The target is a phage XkdN-like protein from Bacillota: METPTITLKGKTYTAPPPKVKLWREVTKFKDKFGDKEQGDEEALSEMERLIAAAFNHPEITAEAIEEELDLDEFVPLFYQIASWVAEAVSRKMTELPK

The starting binder is a nanobody, numbered sequentially along its chain: QVQLVETGGGLVQPGGSLRLSCTASGFSLDDFLMNWVRQAPGKGLEWLSRISFIRGLIKYADSVKGRFTISRDNAKNTLYLQMNSLQPDDTAVYFCARSPYPSPDEIDAIDSWGQGTQVTVSS

Backbone model:
Amino acid sequence: METPTITLKGKTYTAPPPKVKLWREVTKFKDKFGDKEQGDEEALSEMERLIAAAFNHPEITAEAIEEELDLDEFVPLFYQIASWVAEAVSRKMTELPK
Amino acid sequence: QVQLVETGGGLVQPGGSLRLSCTASGFSLDDFLMNWVRQAPGKGLEWLSRISFIRGLIKYADSVKGRFTISRDNAKNTLYLQMNSLQPDDTAVYFCARSPYPSPDEIDAIDSWGQGTQVTVSS
Repeated sequence: METPTITLKGKTYTAPPPKVKLWREVTKFKDKFGDKEQGDEEALSEMERLIAAAFNHPEITAEAIEEELDLDEFVPLFYQIASWVAEAVSRKMTELPK
Repeated sequence: QVQLVETGGGLVQPGGSLRLSCTASGFSLDDFLMNWVRQAPGKGLEWLSRISFIRGLIKYADSVKGRFTISRDNAKNTLYLQMNSLQPDDTAVYFCARSPYPSPDEIDAIDSWGQGTQVTVSS
């Protein structure tokens, strides 16, 4: 699965390997908003924060994402991050001793 | 290893109904968008429907809207396509497919395919 990238003001950034905290937060988002109404302001704000957390870079903040990232790129990027983190965790689980 | 296995295809009369199933292994349906795509004899791929894993959003192609219903059972890791009011031009091989994100061209985002199941609508 391809590593997520984000382009802000013409510069492209690649997400570092995901940390356990990111996986927990994405899981928590899915639990809280998975069956909720679309377009919820709280859900959109949390998506911005989680994208910023995934890239873990001083220039990639929720504010920068809100102001600079195209709407057409925002939702697909969040889905990609969620799938990517889940796949990374699934891969680690198959490597655990039994 | 990611696998998608479609079942439930067969021969049905015009106006009939059929339910396709797709069992996934190697990943959870909770983590990916799931799609149905078909290919009629001698034609290209036609995307039919997608169900999202975040907020449960569903999208249909105009050609099947109102007749087909996509659903999933996460406990069984199984995707379904309920097909009603079938017509002869619904005859095709039906594929289950997964994608990690939505795309304007839905097929371009697909990263895994099943082998397909044949549906034939004939009197």

All structures described here, and all gains, losses and ties, are computed estimates rather than measurements.

Under R55Y, predicted affinity for the target holds about steady. Arg55, in the binder's CDR2, hydrogen bonds to the backbone of target Lys36 and Glu37 and lies against Glu37 and Gln38. Tyrosine gives up those bonds and rests on target Lys36, Gln38 and Gly39, keeping the main-chain bond to Gly34. Elsewhere, binder Phe32 loses touch with target Met1, and binder Ile54 with target Lys30. Gains and losses seem to cancel, and the starting design remains the baseline.

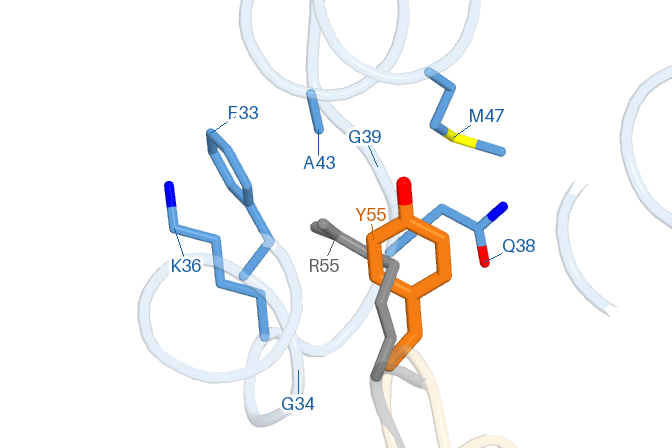
R55Y near target Gly34, Lys36, Gln38 and Gly39, with the old side chain in gray, the new one in orange and target residues in blue. Here and below, any dashes link polar atoms that lie close in one sampled model; the text goes by what most predictions agree on, which may be fewer bonds.

F53W/R55D is evaluated for its effect on binding, and the prediction is strongly unfavorable. The mutant cannot be placed reliably on the target, so only the old contacts are available. Phe53 in CDR2 sits against target Lys30, Tyr79 and Ala82, where tryptophan may be too large. Aspartate, for its part, cannot donate the hydrogen bonds that binder Arg55 offers the target backbone. Either change could be responsible, and neither is kept.

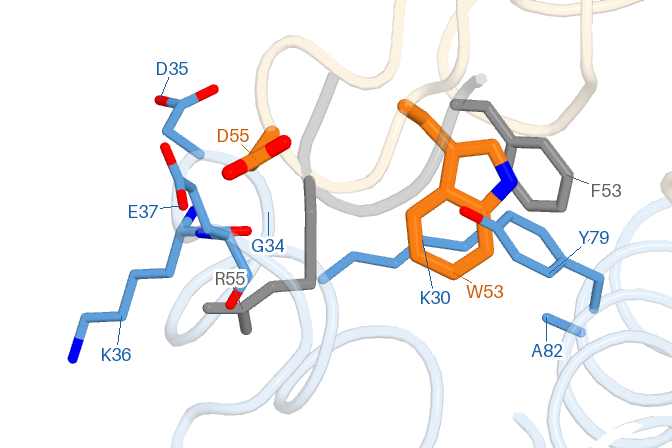
F53W/R55D with target Lys30, Tyr79, Ala82 and the loop from Gly34 to Glu37.

Binding is modelled for R98K, which hurts it badly. Arg98 in CDR3 forms a salt bridge with target Glu87, and with lysine no dependable complex emerges. Since the charge is unchanged, the pairing may need arginine's longer reach or its flat, hydrogen-bonding guanidinium group.

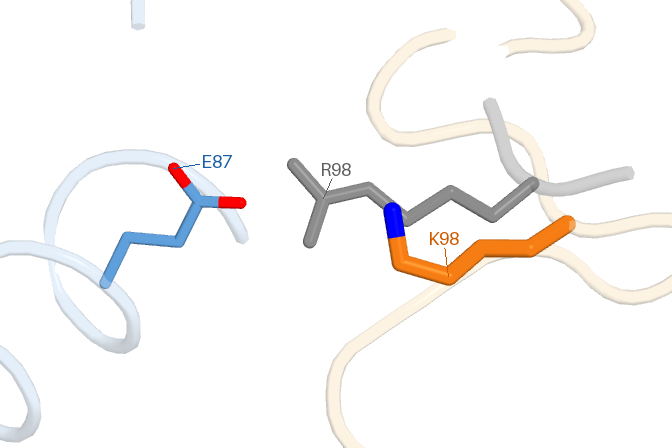
R98K opposite target Glu87.

Under F53Y, predicted affinity drops sharply, and the binder's position becomes uncertain. The change only adds a hydroxyl to the ring that lies among target Lys30, Tyr79 and Ala82. That spot plausibly lacks either room for the group or a partner to make up for the water it would shed.

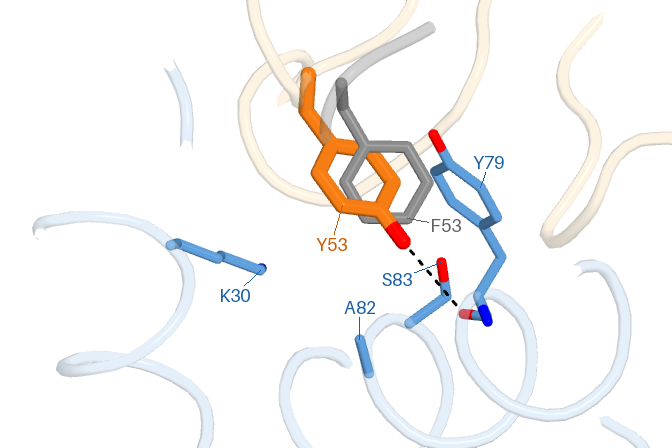
F53Y among target Lys30, Tyr79, Ala82 and Ser83.

For Y101I, the computed call is strongly unfavorable. Tyr101 in CDR3 lies against Pro76 and Gln80 on a target helix, while the mutant has no settled binding mode. Isoleucine is hydrophobic, but it is shorter and branched, and probably cannot cover this surface as a flat ring does.

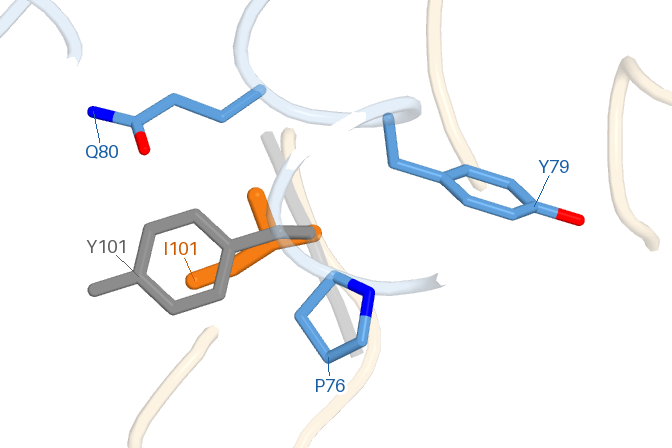
Y101I beside target Pro76, Tyr79 and Gln80.

Binding is evaluated for S52W, which is predicted to hurt it severely. Ser52 in CDR2 only grazes target Tyr79, and the tryptophan mutant yields no trustworthy arrangement. Light contact need not mean spare room: binder Leu33, Phe53, Ile54 and Pro102 already gather around that tyrosine, and an indole may crowd them.

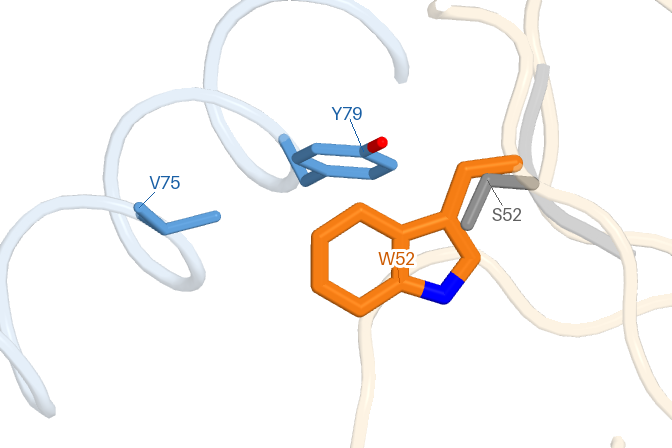
S52W near target Val75 and Tyr79.

Under G56H, predicted affinity goes up. Gly56 in CDR2 hardly reaches target Gly34, whereas histidine rests against it and hydrogen bonds to target Asp35. A polar ring appears to suit this loop, offering both a surface and a partner for the acid. Binder Asp30 also gains a backbone hydrogen bond to target Lys30, while binder Arg55 comes away from target Gln38. This mutant becomes the baseline.

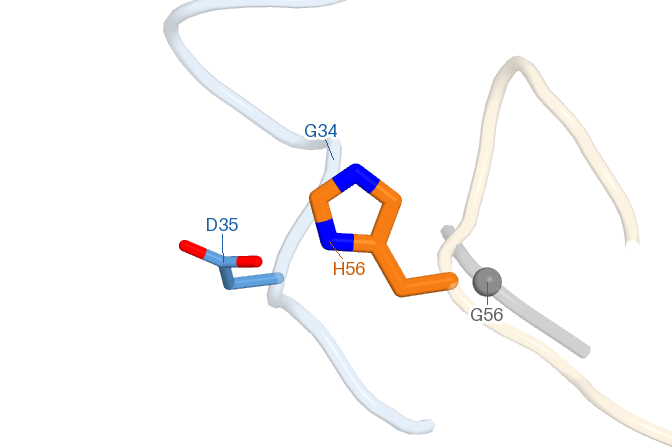
G56H beside target Gly34 and Asp35.

H56S/P102G is evaluated, and the computed verdict is strongly unfavorable, with no reliable docking to inspect. Serine may be too short to reproduce the histidine's contacts with target Gly34 and Asp35. Glycine removes the proline ring that meets target Pro76 and Tyr79, and probably loosens CDR3. The two effects cannot be separated here.

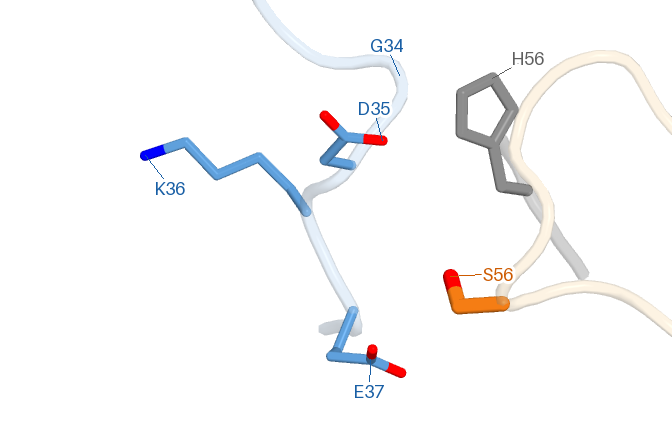
H56S, laid onto the baseline's pose, with target Gly34, Asp35, Lys36 and Glu37.

Binding is modelled for Y101D, which weakens it greatly and leaves the complex poorly defined. The binder ring that covers target Pro76 and Gln80 gives way to a short, charged group. Together with the isoleucine result, this suggests that the site depends on tyrosine's size and shape.

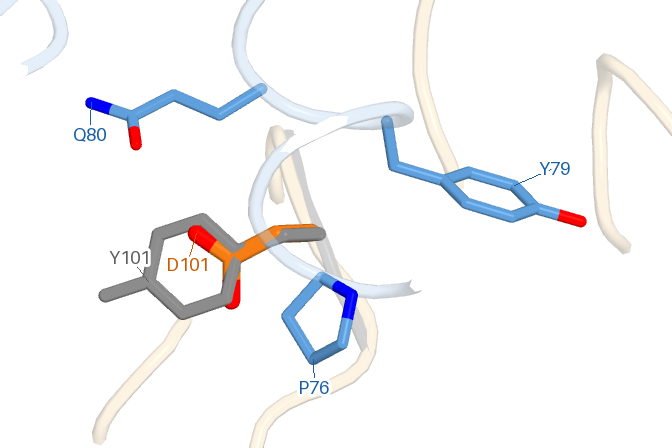
Y101D beside target Pro76, Tyr79 and Gln80.

Under D30Y, expected affinity is about unchanged. Asp30 in the binder's CDR1 engages target Lys30 through a salt bridge and a hydrogen bond from its own backbone. Tyrosine loses the bridge but keeps the bond, which suggests that this side chain matters little. With nothing gained, the baseline keeps aspartate.

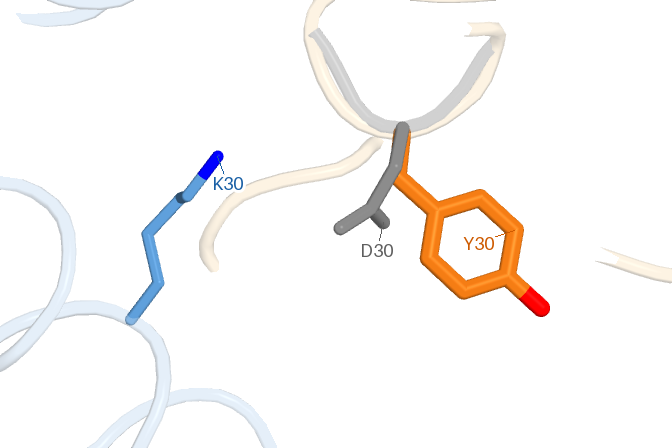
Binder change D30Y next to target Lys30.

For F32R/Y101H, the predicted effect on binding is strongly unfavorable. Phe32 in CDR1 lies against target Met1, Ser83 and Glu87. Arginine could in principle pair with that glutamate, but no credible complex is found to show it. Histidine also offers target Pro76 and Gln80 a smaller, more polar ring. The loss may come from either position or both.

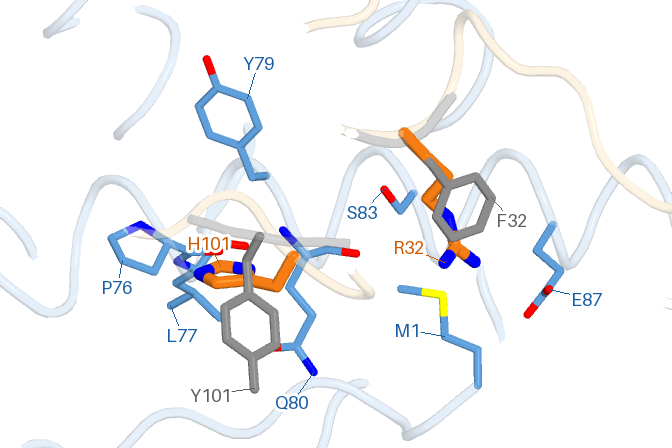
F32R/Y101H, laid onto the baseline's pose, with target Met1, Pro76, Gln80, Ser83 and Glu87.

Binding is evaluated for D31Q/P100L, which is predicted to do heavy damage. Asp31 in CDR1 forms a salt bridge with target Lys30 and touches Ala86, Pro100 in CDR3 rests on target Met1, and both use their backbones to hydrogen bond to target Ser83. The mutant's placement is unresolved. Glutamine removes a charge and leucine removes a backbone constraint, so there is a plausible cause at each site.

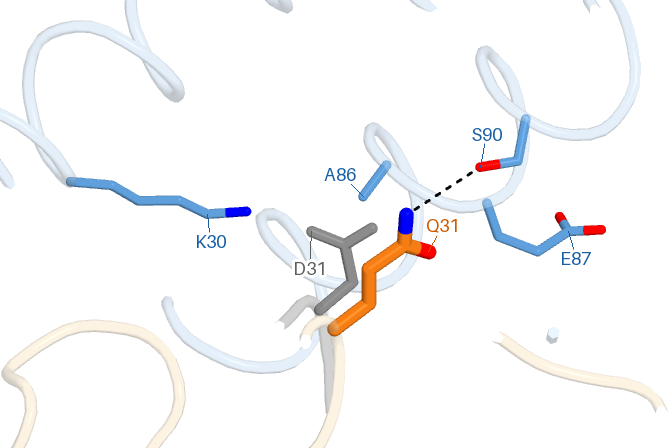
D31Q with target Lys30, Ala86, Glu87 and Ser90.

Under L29V/S52A, predicted affinity rises. Binder position 29, in CDR1, makes no lasting target contact as either leucine or valine. Binder Ser52 hydrogen bonds to target Tyr79 in the baseline; alanine makes nonpolar contact there instead, and the backbone of binder Arg55 picks up a hydrogen bond to the same tyrosine. A methyl group may fit where tryptophan does not, though valine could also contribute by reshaping CDR1. Neither change is tested alone, and both enter the baseline.

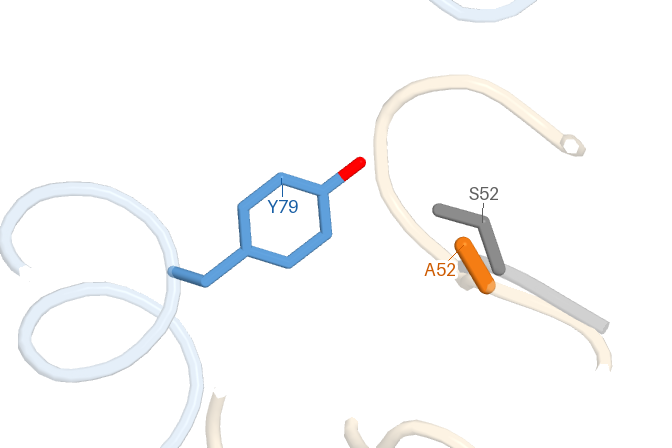
S52A against target Tyr79.

H56G is evaluated on this baseline, and the computed call is strongly unfavorable. Returning to glycine removes the hydrogen bond to target Asp35 and leaves only a glancing contact with target Lys36. Binder Asp30 loses its hold on target Lys30, although binder Phe53 gains contact there, and the backbone of binder Arg55 switches from target Tyr79 to Gly34. The histidine therefore seems to help seat the wider interface, and it stays.

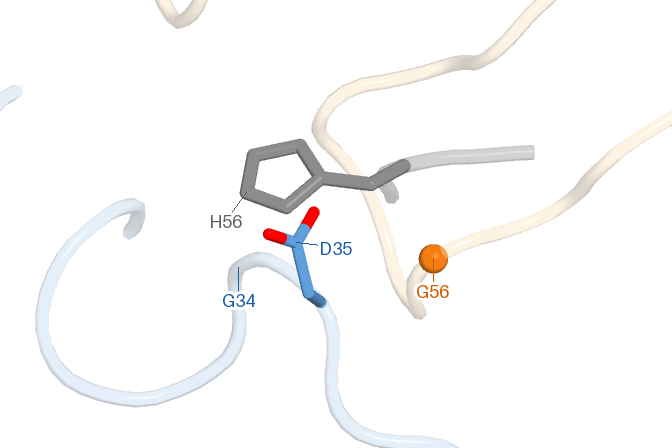
H56G beside target Gly34 and Asp35.

Binding is modelled for D31Q alone, which hurts it greatly. Glutamine keeps the backbone bond to target Ser83 and the contact with Ala86, but the salt bridge to target Lys30 is gone. Binder Asp30 loses its bridge to that lysine too, and a new contact between binder Ile54 and the lysine does not compensate. Negative charge appears much more important at binder position 31 than at 30.

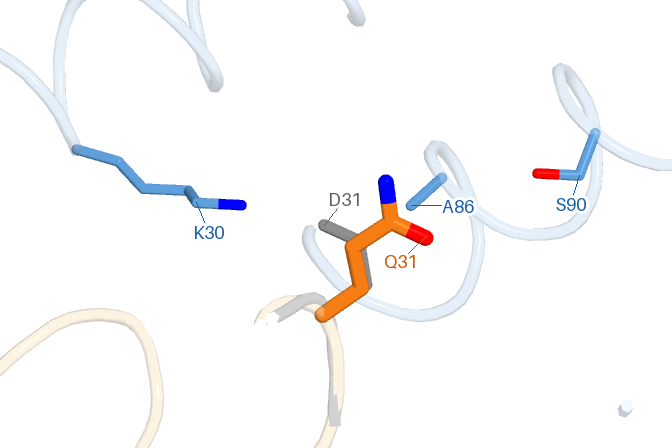
D31Q with target Lys30, Ala86 and Ser90.

Under Y101D, now on the baseline carrying L29V/S52A, predicted affinity again falls steeply. This time the complex can be read: aspartate still touches target Pro76 and Gln80, and binder Gly26 gains a backbone hydrogen bond to target Ser90. These contacts do not explain the loss. One possibility is the cost of partly burying a charge in place of an aromatic ring.

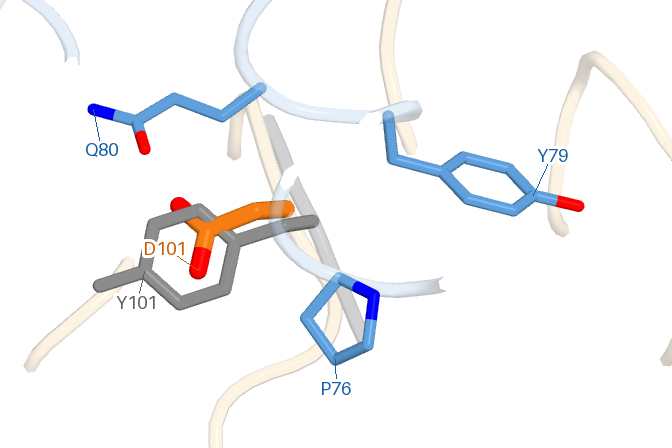
Y101D against target Pro76, Tyr79 and Gln80.

For P100E, the prediction is strongly unfavorable, and no convincing bound structure results. The binder's proline touches target Met1 and may hold CDR3 in shape for the backbone bond to target Ser83. Both glutamate and the leucine tried earlier lack that rigidity, although leucine was accompanied by another change.

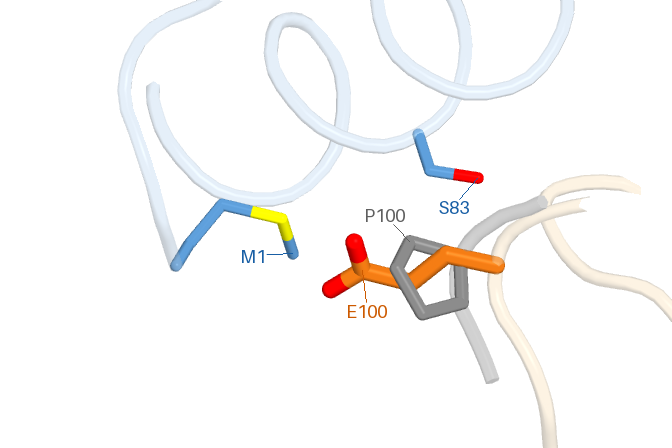
P100E near target Met1 and Ser83.

Binding is evaluated for R55Y on the present baseline, and the change is predicted to help greatly. Binder Arg55 here forms a salt bridge with target Asp40. Tyrosine gives that up to lie against target Phe29, Phe33 and Gln38, keeping the backbone bond to Tyr79, while binder His56 gains a main-chain bond with target Gly34. The same change is neutral in the starting design, where the ring lies along target Lys36, Gln38 and Gly39. The intervening changes may have positioned CDR2 so that it can settle against aromatic partners. This mutant becomes the baseline.

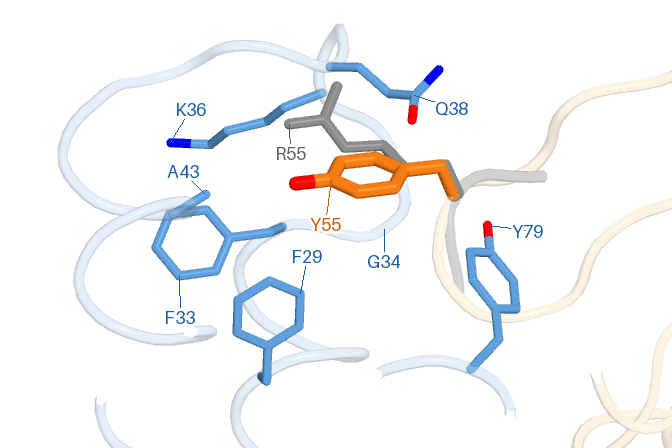
R55Y among target Phe29, Phe33, Gly34, Gln38 and Tyr79.

The best design overall carries L29V/S52A/R55Y/G56H, has a confidently modelled interface and is predicted to bind far better than the start: QVQLVETGGGLVQPGGSLRLSCTASGFSVDDFLMNWVRQAPGKGLEWLSRIAFIYHLIKYADSVKGRFTISRDNAKNTLYLQMNSLQPDDTAVYFCARSPYPSPDEIDAIDSWGQGTQVTVSS

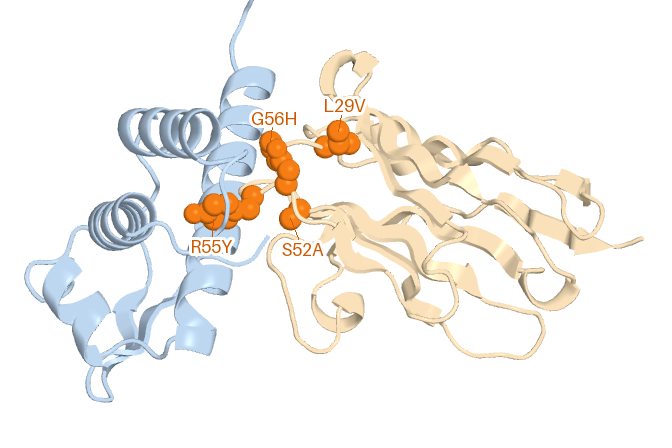
The whole final complex, with the target in pale blue, the binder in pale orange and the side chains that differ from the start as orange spheres.

The predictions favor a binder that surrounds target Tyr79 with closely fitting nonpolar side chains, here Leu33, Ala52, Phe53, Ile54 and Pro102. Binder position 53 does best as phenylalanine and position 52 as something small, with alanine supported only in combination with Val29. Further along CDR2, they favor histidine at 56 for target Gly34 and Asp35 and, once these other changes are present, tyrosine at 55 for target Phe29 and Phe33. A neutral change can thus be worth retesting after its neighbors change.

Around this center, the favored charge pairs are binder Asp31 with target Lys30 and binder Arg98 with target Glu87, while binder position 30 tolerates tyrosine in place of its acid. The models also prefer binder Tyr101 over target Pro76 and Gln80, and binder Pro100 beside target Met1 and Ser83. Binder Phe32 and Pro102 look worth keeping, though each is changed only in a double mutant.

The predictions argue against bulk at binder position 52, glycine at 56, loss of the charge at 31, an acid at 100 or 101, and isoleucine at 101. Even conservative changes call for care, since F53Y and R98K each bring a large predicted loss of binding.